# Side-chain substitutions in a minibinder against a GreA/GreB C-terminal domain protein

The target, a Bacteroidota protein containing a transcription elongation factor GreA/GreB C-terminal domain, has the sequence: MAKKSTGLKEPKKSLKEKRNEKKLKRRKRKLSNVKISNKMIVSVLDFEELMRLIRSVESHCSTHFRAIQQLKANLLLADRVQPHEIPPDVVTMNSFVQLQRNDPTELNFCIQLVYPEYGNIRDHKVSVFSALGVAIFLRHIGDEVMYETWKTNNKVTITDIPFQPESNDNENWENLKIYTD

The starting minibinder, of 63 residues, has the sequence: SERFVRLLATMIEIFHEVLKEYPDGSLSEEELEEEMLKRFKEREGGVVPTEKEKNAFFNAHLY

Predicted starting complex, target first:
Amino acid sequence: MAKKSTGLKEPKKSLKEKRNEKKLKRRKRKLSNVKISNKMIVSVLDFEELMRLIRSVESHCSTHFRAIQQLKANLLLADRVQPHEIPPDVVTMNSFVQLQRNDPTELNFCIQLVYPEYGNIRDHKVSVFSALGVAIFLRHIGDEVMYETWKTNNKVTITDIPFQPESNDNENWENLKIYTD
Amino acid sequence: SERFVRLLATMIEIFHEVLKEYPDGSLSEEELEEEMLKRFKEREGGVVPTEKEKNAFFNAHLY
């Protein structure tokens, strides 16, 4: 095996470098585990557009709408980053999100998280202003979320994000007119 | 759009009013939507929401 040659090349210098690499990997894992704080990350584009929309609604309405207030709070707490810095396992605007209901006998279902004007239950387009939409926005694959509608309390798990706009920075996404209008 | 935001704000106010009168889900989802749309028409006389707008307004009880 050529590993003898590799070890011969830099046995002790490579050992020094190996120690440093192991340190960095352990730090990365510890930082990943420290995500217990549930720090949310939002792109500056999603932040700015959602805040503009929230402020516009608030200017026409004196009534507190629970979902909008929770969304606003989440946006203000989140760290803002550039779109290319969003982790691929984060639910973002216009993402397709696969969900599992808490009853394991029920089928998984998939929705697209959309801006409110494009909401349509029959097309599986879930408004970010809905209880479900607010609950999953900025959450990660693997997260279990609870949300309360006016009628029921619900629990789902985010099992996959089949399409995230920020991760699909290719010409096909930029040609998808549906999600930009 | 400015139109959508204005109409959404009206629907939010109506939703809050209806829930205050019918707490704890005494209405079915269909009854809630019917009541909200009825109040919308009374309040916004002459304005008819498009099908797209109606879909967007009644997204609050998904899944």

The binder's first helix lies along the target's Ser56, Val57, His60, Cys61 and Thr63, and also meets Phe65, Pro116, Glu117, Phe129 and Trp150. Its second helix reaches Trp150, and its third rests against target residues Glu117 to Asn120. Nothing was assayed; all structures and effects on binding are computed. Each mutant is compared with the parent sequence, the best design up to that point.

## 1. Positions 6 and 27

The first mutant changes arginine 6 to lysine and leucine 27 to arginine, and the predicted outcome is a decline in binding. Lys6 still rests on the target's His60, and position 27 remains peripheral. The binder's Phe15 loses contact with the target's Trp150, which may explain the cost.

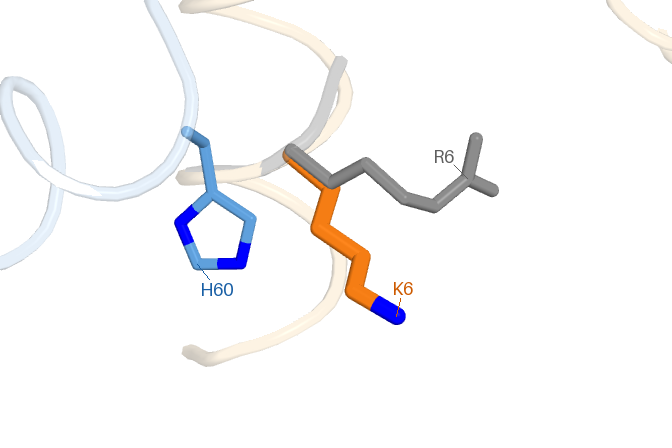
Arginine 6 to lysine beside the target's His60, with the old side chain gray, the new one orange and target residues blue. Here and below, any dashes link polar atoms that lie close in one sampled model; the text follows the consensus of the predictions, so the two can differ.

## 2. Positions 5, 16 and 56

Valine 5 to tyrosine, histidine 16 to arginine and alanine 56 to tyrosine together amount to a severe downgrade in modelled binding. No reliable pose emerges. In the parent, Val5 lies against the target's Ser56 and Val57, His16 against its Thr63, and Ala56 against its Glu117, so the larger replacements may not fit.

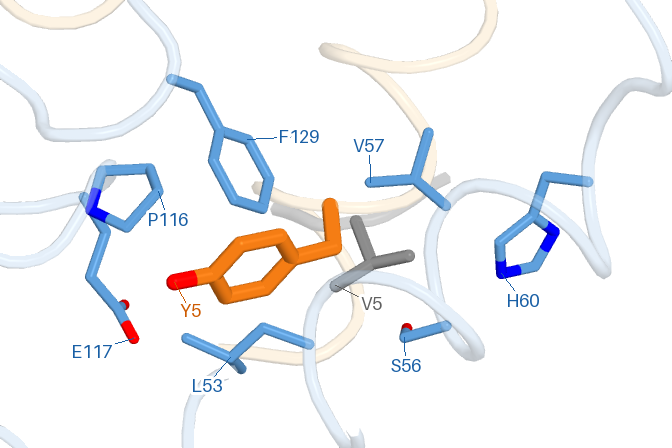
Valine 5 to tyrosine, with target residues including Ser56, Val57 and His60.

## 3. Positions 15, 59 and 63

With phenylalanine 15 to leucine, asparagine 59 to glutamate and tyrosine 63 to histidine, the predicted interaction weakens. Glu59 gains the target's Ile121 and His63 grazes its Thr149, but Leu15 gives up the aromatic packing on its Trp150. The binder's Lys52 and Asn55 also lose contacts, leaving the cause unresolved.

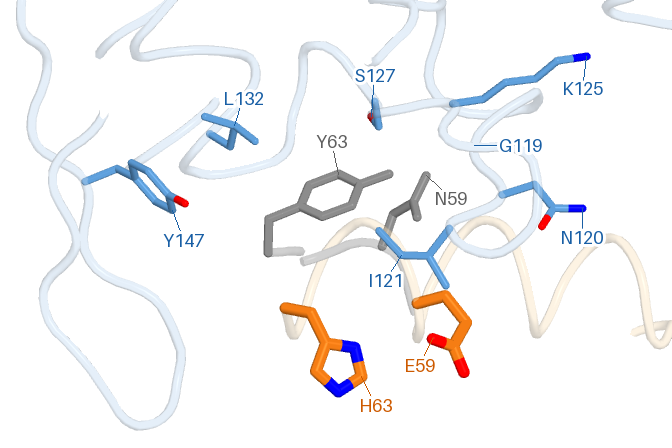
Asparagine 59 to glutamate and tyrosine 63 to histidine, with target residues including Asn120, Ile121 and Leu132.

## 4. Positions 59 and 63

Changing asparagine 59 to isoleucine and tyrosine 63 to tryptophan leaves predicted binding about the same. Ile59 packs along the target's Asn120 to Arg122, and Trp63 against its Phe65, each adding a backbone hydrogen bond. These contacts bring no clear advantage, and the parent sequence stays.

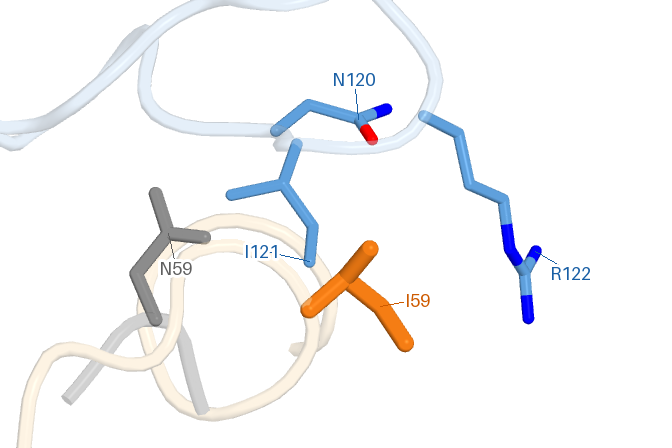
Asparagine 59 to isoleucine beside the target's Asn120, Ile121 and Arg122, with the old binder laid onto the new pose.

## 5. Positions 8 and 59

Leucine 8 to glutamine with asparagine 59 to histidine is a major downgrade to predicted binding. The complex cannot be modelled with confidence. Leu8 had covered the target's Phe129, a ring that probably suits a polar amide poorly, although His59 may share responsibility.

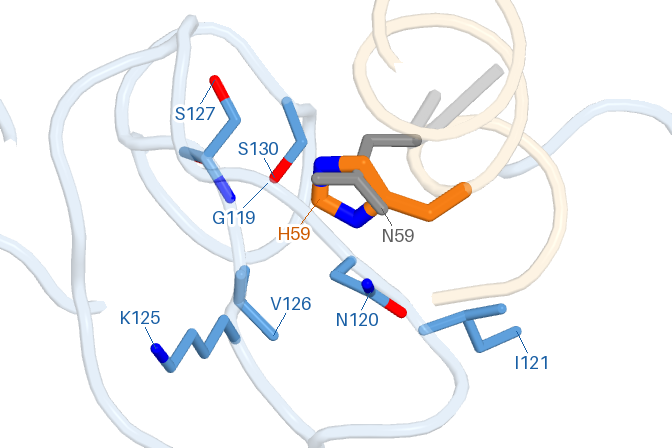
Asparagine 59 to histidine, with target residues including Gly119, Asn120 and Ile121.

## 6. Positions 56 and 62

In the mutant carrying alanine 56 to leucine and leucine 62 to phenylalanine, the computed interaction is weakened. Phe62 reaches the target's Phe65, but Leu56 loses the backbone hydrogen bond to its Gly119. The binder's Lys52 and Asn55 also leave the target's Tyr118 and Asn120, suggesting that added bulk shifts the third helix.

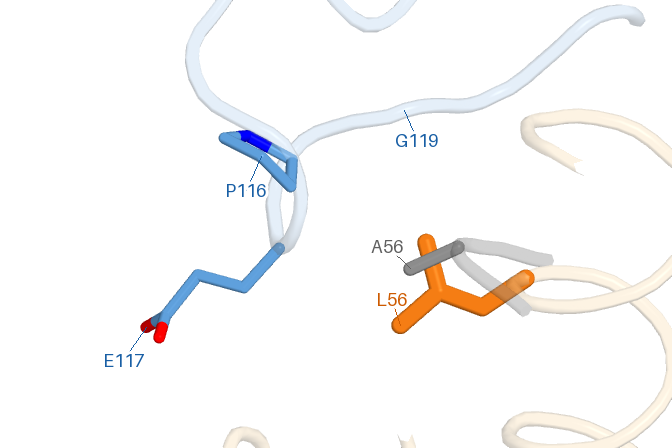
Alanine 56 to leucine beside the target's Pro116, Glu117 and Gly119.

## 7. Positions 1 and 9

Serine 1 to asparagine and alanine 9 to isoleucine produce a steep decline in predicted binding. Asn1 lacks the hydrogen bond that the serine's backbone made to the target's Glu117. Ile9 adds the target's Val57 to its neighbours, but the binder's Ile12 and Glu13 lose the target's Cys61, as though the branched side chain wedges the helices apart.

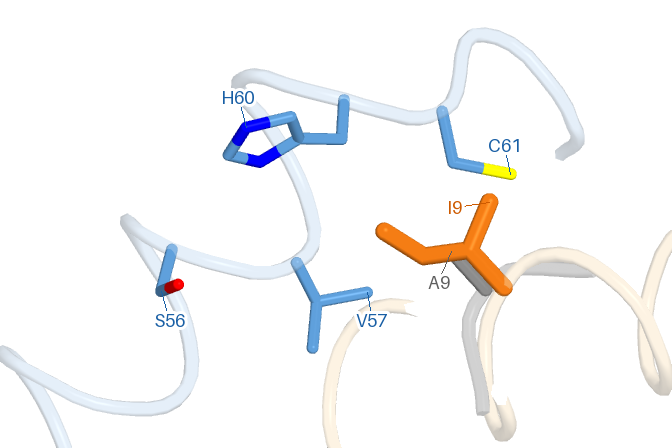
Alanine 9 to isoleucine beside the target's Ser56, Val57, His60 and Cys61.

## 8. Positions 4 and 32

The pairing of phenylalanine 4 to lysine with leucine 32 to alanine is a large downgrade to expected binding. Lys4 forms a salt bridge with the target's Glu117 but abandons Pro116, and Ser1 loses its hydrogen bond. Ala32 still touches the target's Trp150. An exposed charge pair may be poor compensation for lost nonpolar packing.

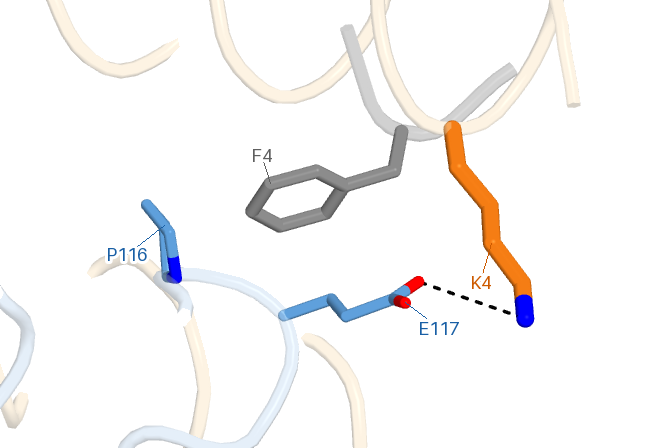
Phenylalanine 4 to lysine beside the target's Pro116 and Glu117.

## 9. Positions 59 and 62

With asparagine 59 to threonine and leucine 62 to lysine, the predicted interaction is strengthened. Both original residues only skimmed the target. Thr59 now packs against the target's Gly119 and Ile121 and hydrogen-bonds to the Asn120 backbone, while Lys62 also lies on Ile121. The binder's His61 and Tyr63 gain backbone hydrogen bonds, so the C-terminus appears better anchored. This mutant becomes the parent sequence.

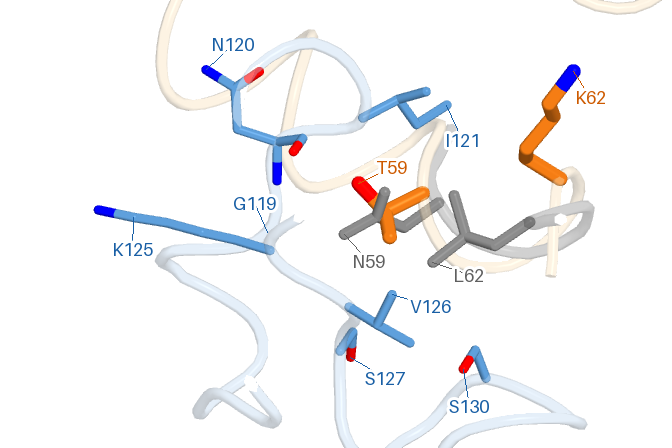
Asparagine 59 to threonine and leucine 62 to lysine, with target residues including Gly119, Asn120 and Ile121.

## 10. Positions 5, 19 and 52

The next mutant combines valine 5 to isoleucine, leucine 19 to arginine and lysine 52 to phenylalanine, and modelled binding declines. Ile5 additionally reaches the target's Leu53, but Arg19 brings a positive charge near its Arg66, and Phe52 leaves its Tyr118. Repulsion and lost packing could both contribute.

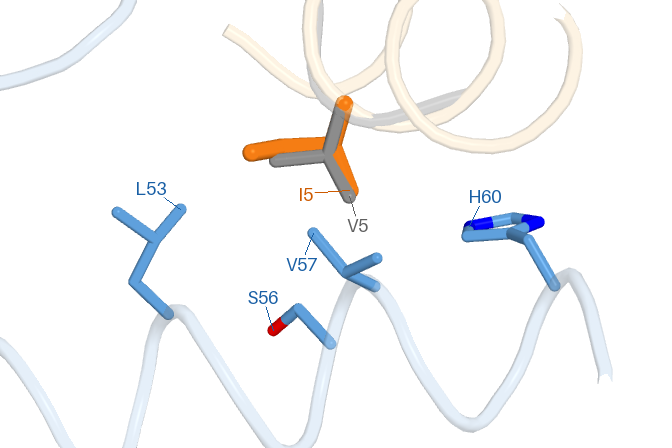
Valine 5 to isoleucine beside the target's Leu53, Ser56, Val57 and His60.

## 11. Positions 4 and 63

Phenylalanine 4 to leucine with tyrosine 63 to glutamate downgrades predicted binding sharply. No dependable pose is found. Phe4 had covered the target's Pro116 and Glu117, and Tyr63 had settled against its Ile121, Val126 and Leu132, a nonpolar patch likely to disfavor a carboxylate.

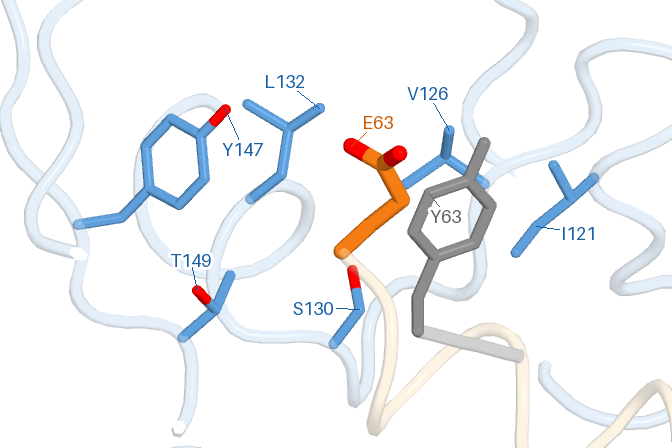
Tyrosine 63 to glutamate, with target residues including Ile121, Val126 and Leu132.

## 12. Positions 9, 60 and 61

In the mutant with alanine 9 to glycine, alanine 60 to leucine and histidine 61 to leucine, the computed interaction is strengthened. Leu60 packs against the target's Phe65, Ser127 and Phe129, which the alanine did not reach. Gly9 and Leu61 make lighter contact than their predecessors, so the new hydrophobic packing is a plausible, though not isolated, cause. All three substitutions are carried forward.

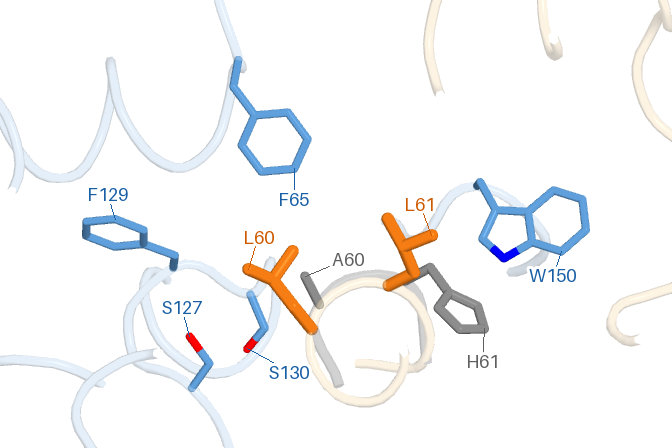
Alanine 60 to leucine and histidine 61 to leucine, with target residues including Phe65, Phe129 and Trp150.

## 13. Positions 32 and 56

Leucine 32 to valine and alanine 56 to isoleucine bring a large decline in predicted binding. Each keeps its target partner, Trp150 and Glu117 respectively, but the binder's Ser1 loses its hydrogen bonds to Glu117 and Thr59 leaves the target's Asn120. Crowding at position 56 would fit the earlier tyrosine and leucine mutants, although none was tested alone.

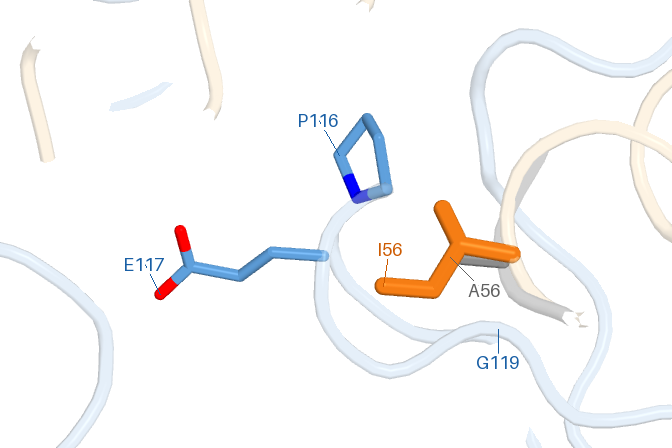
Alanine 56 to isoleucine beside the target's Pro116, Glu117 and Gly119.

## 14. Positions 49 and 63

Proline 49 to leucine with tyrosine 63 to histidine is an upgrade to predicted binding. Neither residue at position 49 makes lasting target contact. His63 trades packing on the target's Val126 and Leu132 for Ile121, keeping the backbone hydrogen bond to Leu132, while the binder's Glu29, Asn55 and Leu61 gain contacts. Histidine 63 also appeared in the unsuccessful third mutant, so any benefit may depend on context. Both substitutions enter the parent sequence.

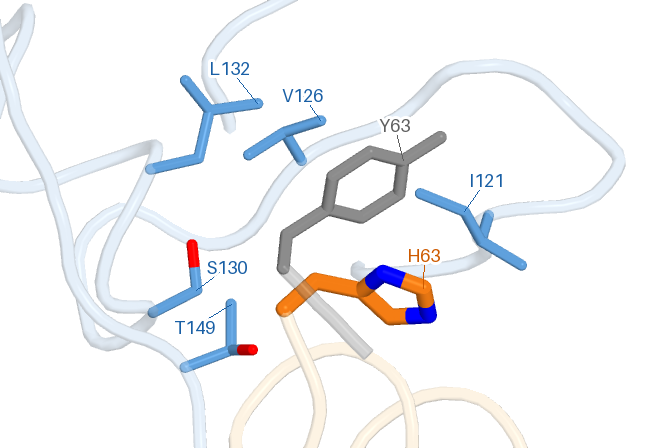
Tyrosine 63 to histidine, with target residues including Ile121, Val126 and Leu132.

## 15. Positions 1 and 61

With serine 1 to aspartate and leucine 61 to alanine, the modelled interaction is weakened. Asp1 replaces hydrogen bonds to the target's Glu117 with a nearby like charge, and Ala61 no longer reaches the target's Phe65. Either could account for the result.

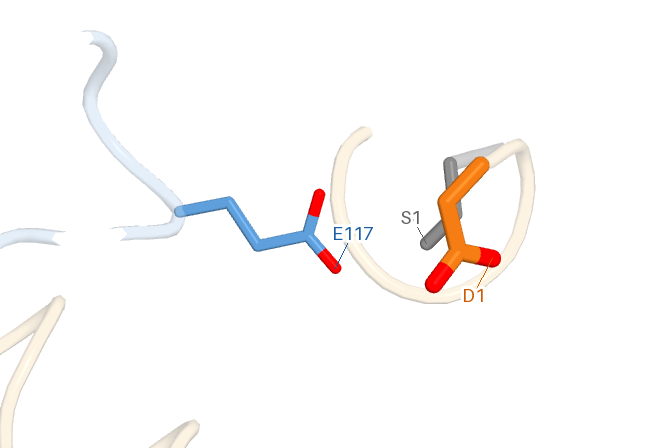
Serine 1 to aspartate beside the target's Glu117.

## 16. Positions 4 and 63

Changing phenylalanine 4 to histidine and histidine 63 to phenylalanine leads to a decline in predicted binding. His4 retains the target's Pro116 and Glu117, and Phe63 adds its Val126 and Leu132, but the binder's Asn55, Leu61 and Lys62 lose their previous partners. The contacts offer no clear explanation.

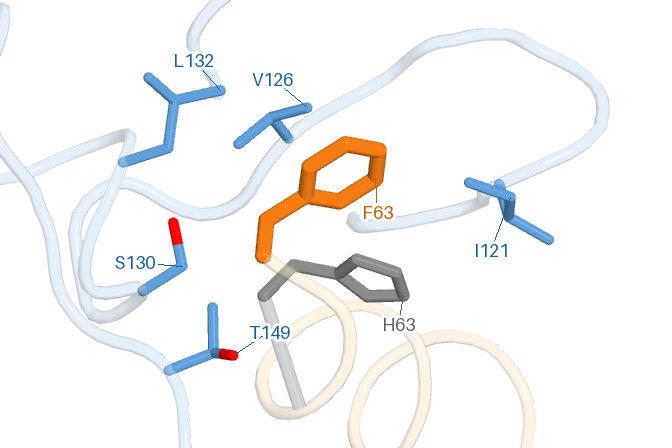
Histidine 63 to phenylalanine, with target residues including Ile121, Val126 and Leu132.

## The resulting design and the demands of the site

The best design is mutant 14, with a confidently modelled interface and far better predicted binding than the start. It carries Gly9, Leu49, Thr59, Leu60, Leu61, Lys62 and His63: SERFVRLLGTMIEIFHEVLKEYPDGSLSEEELEEEMLKRFKEREGGVVLTEKEKNAFFTLLKH

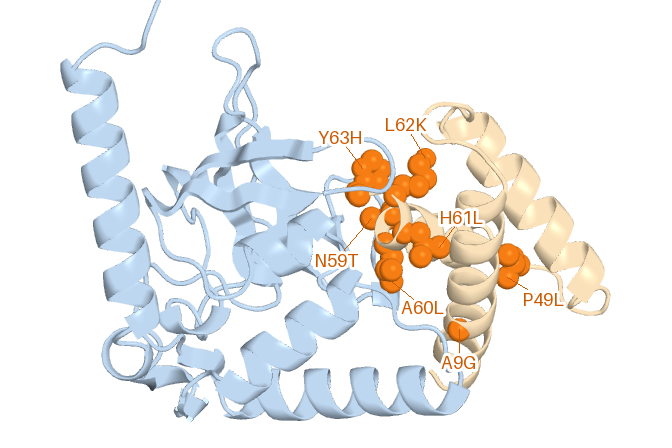
The final complex, with the target pale blue, the binder pale orange and side chains that differ from the start as orange spheres.

Because substitutions were always combined, preferences at single positions remain inferences. On the binder's N-terminal side, the predictions favor serine at position 1 to hydrogen-bond with the target's Glu117, phenylalanine at 4 over its Pro116, and a very small residue at 9 facing its His60 and Cys61. Nonpolar residues at binder positions 5, 8 and 12 cover the target's Val57, Phe129 and Phe65, while those at 15, 19 and 32 surround its Trp150.

Toward the C-terminus, they favor alanine at binder position 56 beside the target's Gly119, threonine at 59 to hydrogen-bond with the adjoining target backbone, and leucines at 60 and 61 against the target's Phe65. Lys62 and His63 complete this end, against the target's Trp150 and Ile121 respectively.

The predictions argue against bulk at binder positions 9 and 56, replacing Phe4, shortening Leu32, and placing a polar residue at 8 or a carboxylate at 63. They also disfavor like charges near the target's Glu117 and Arg66.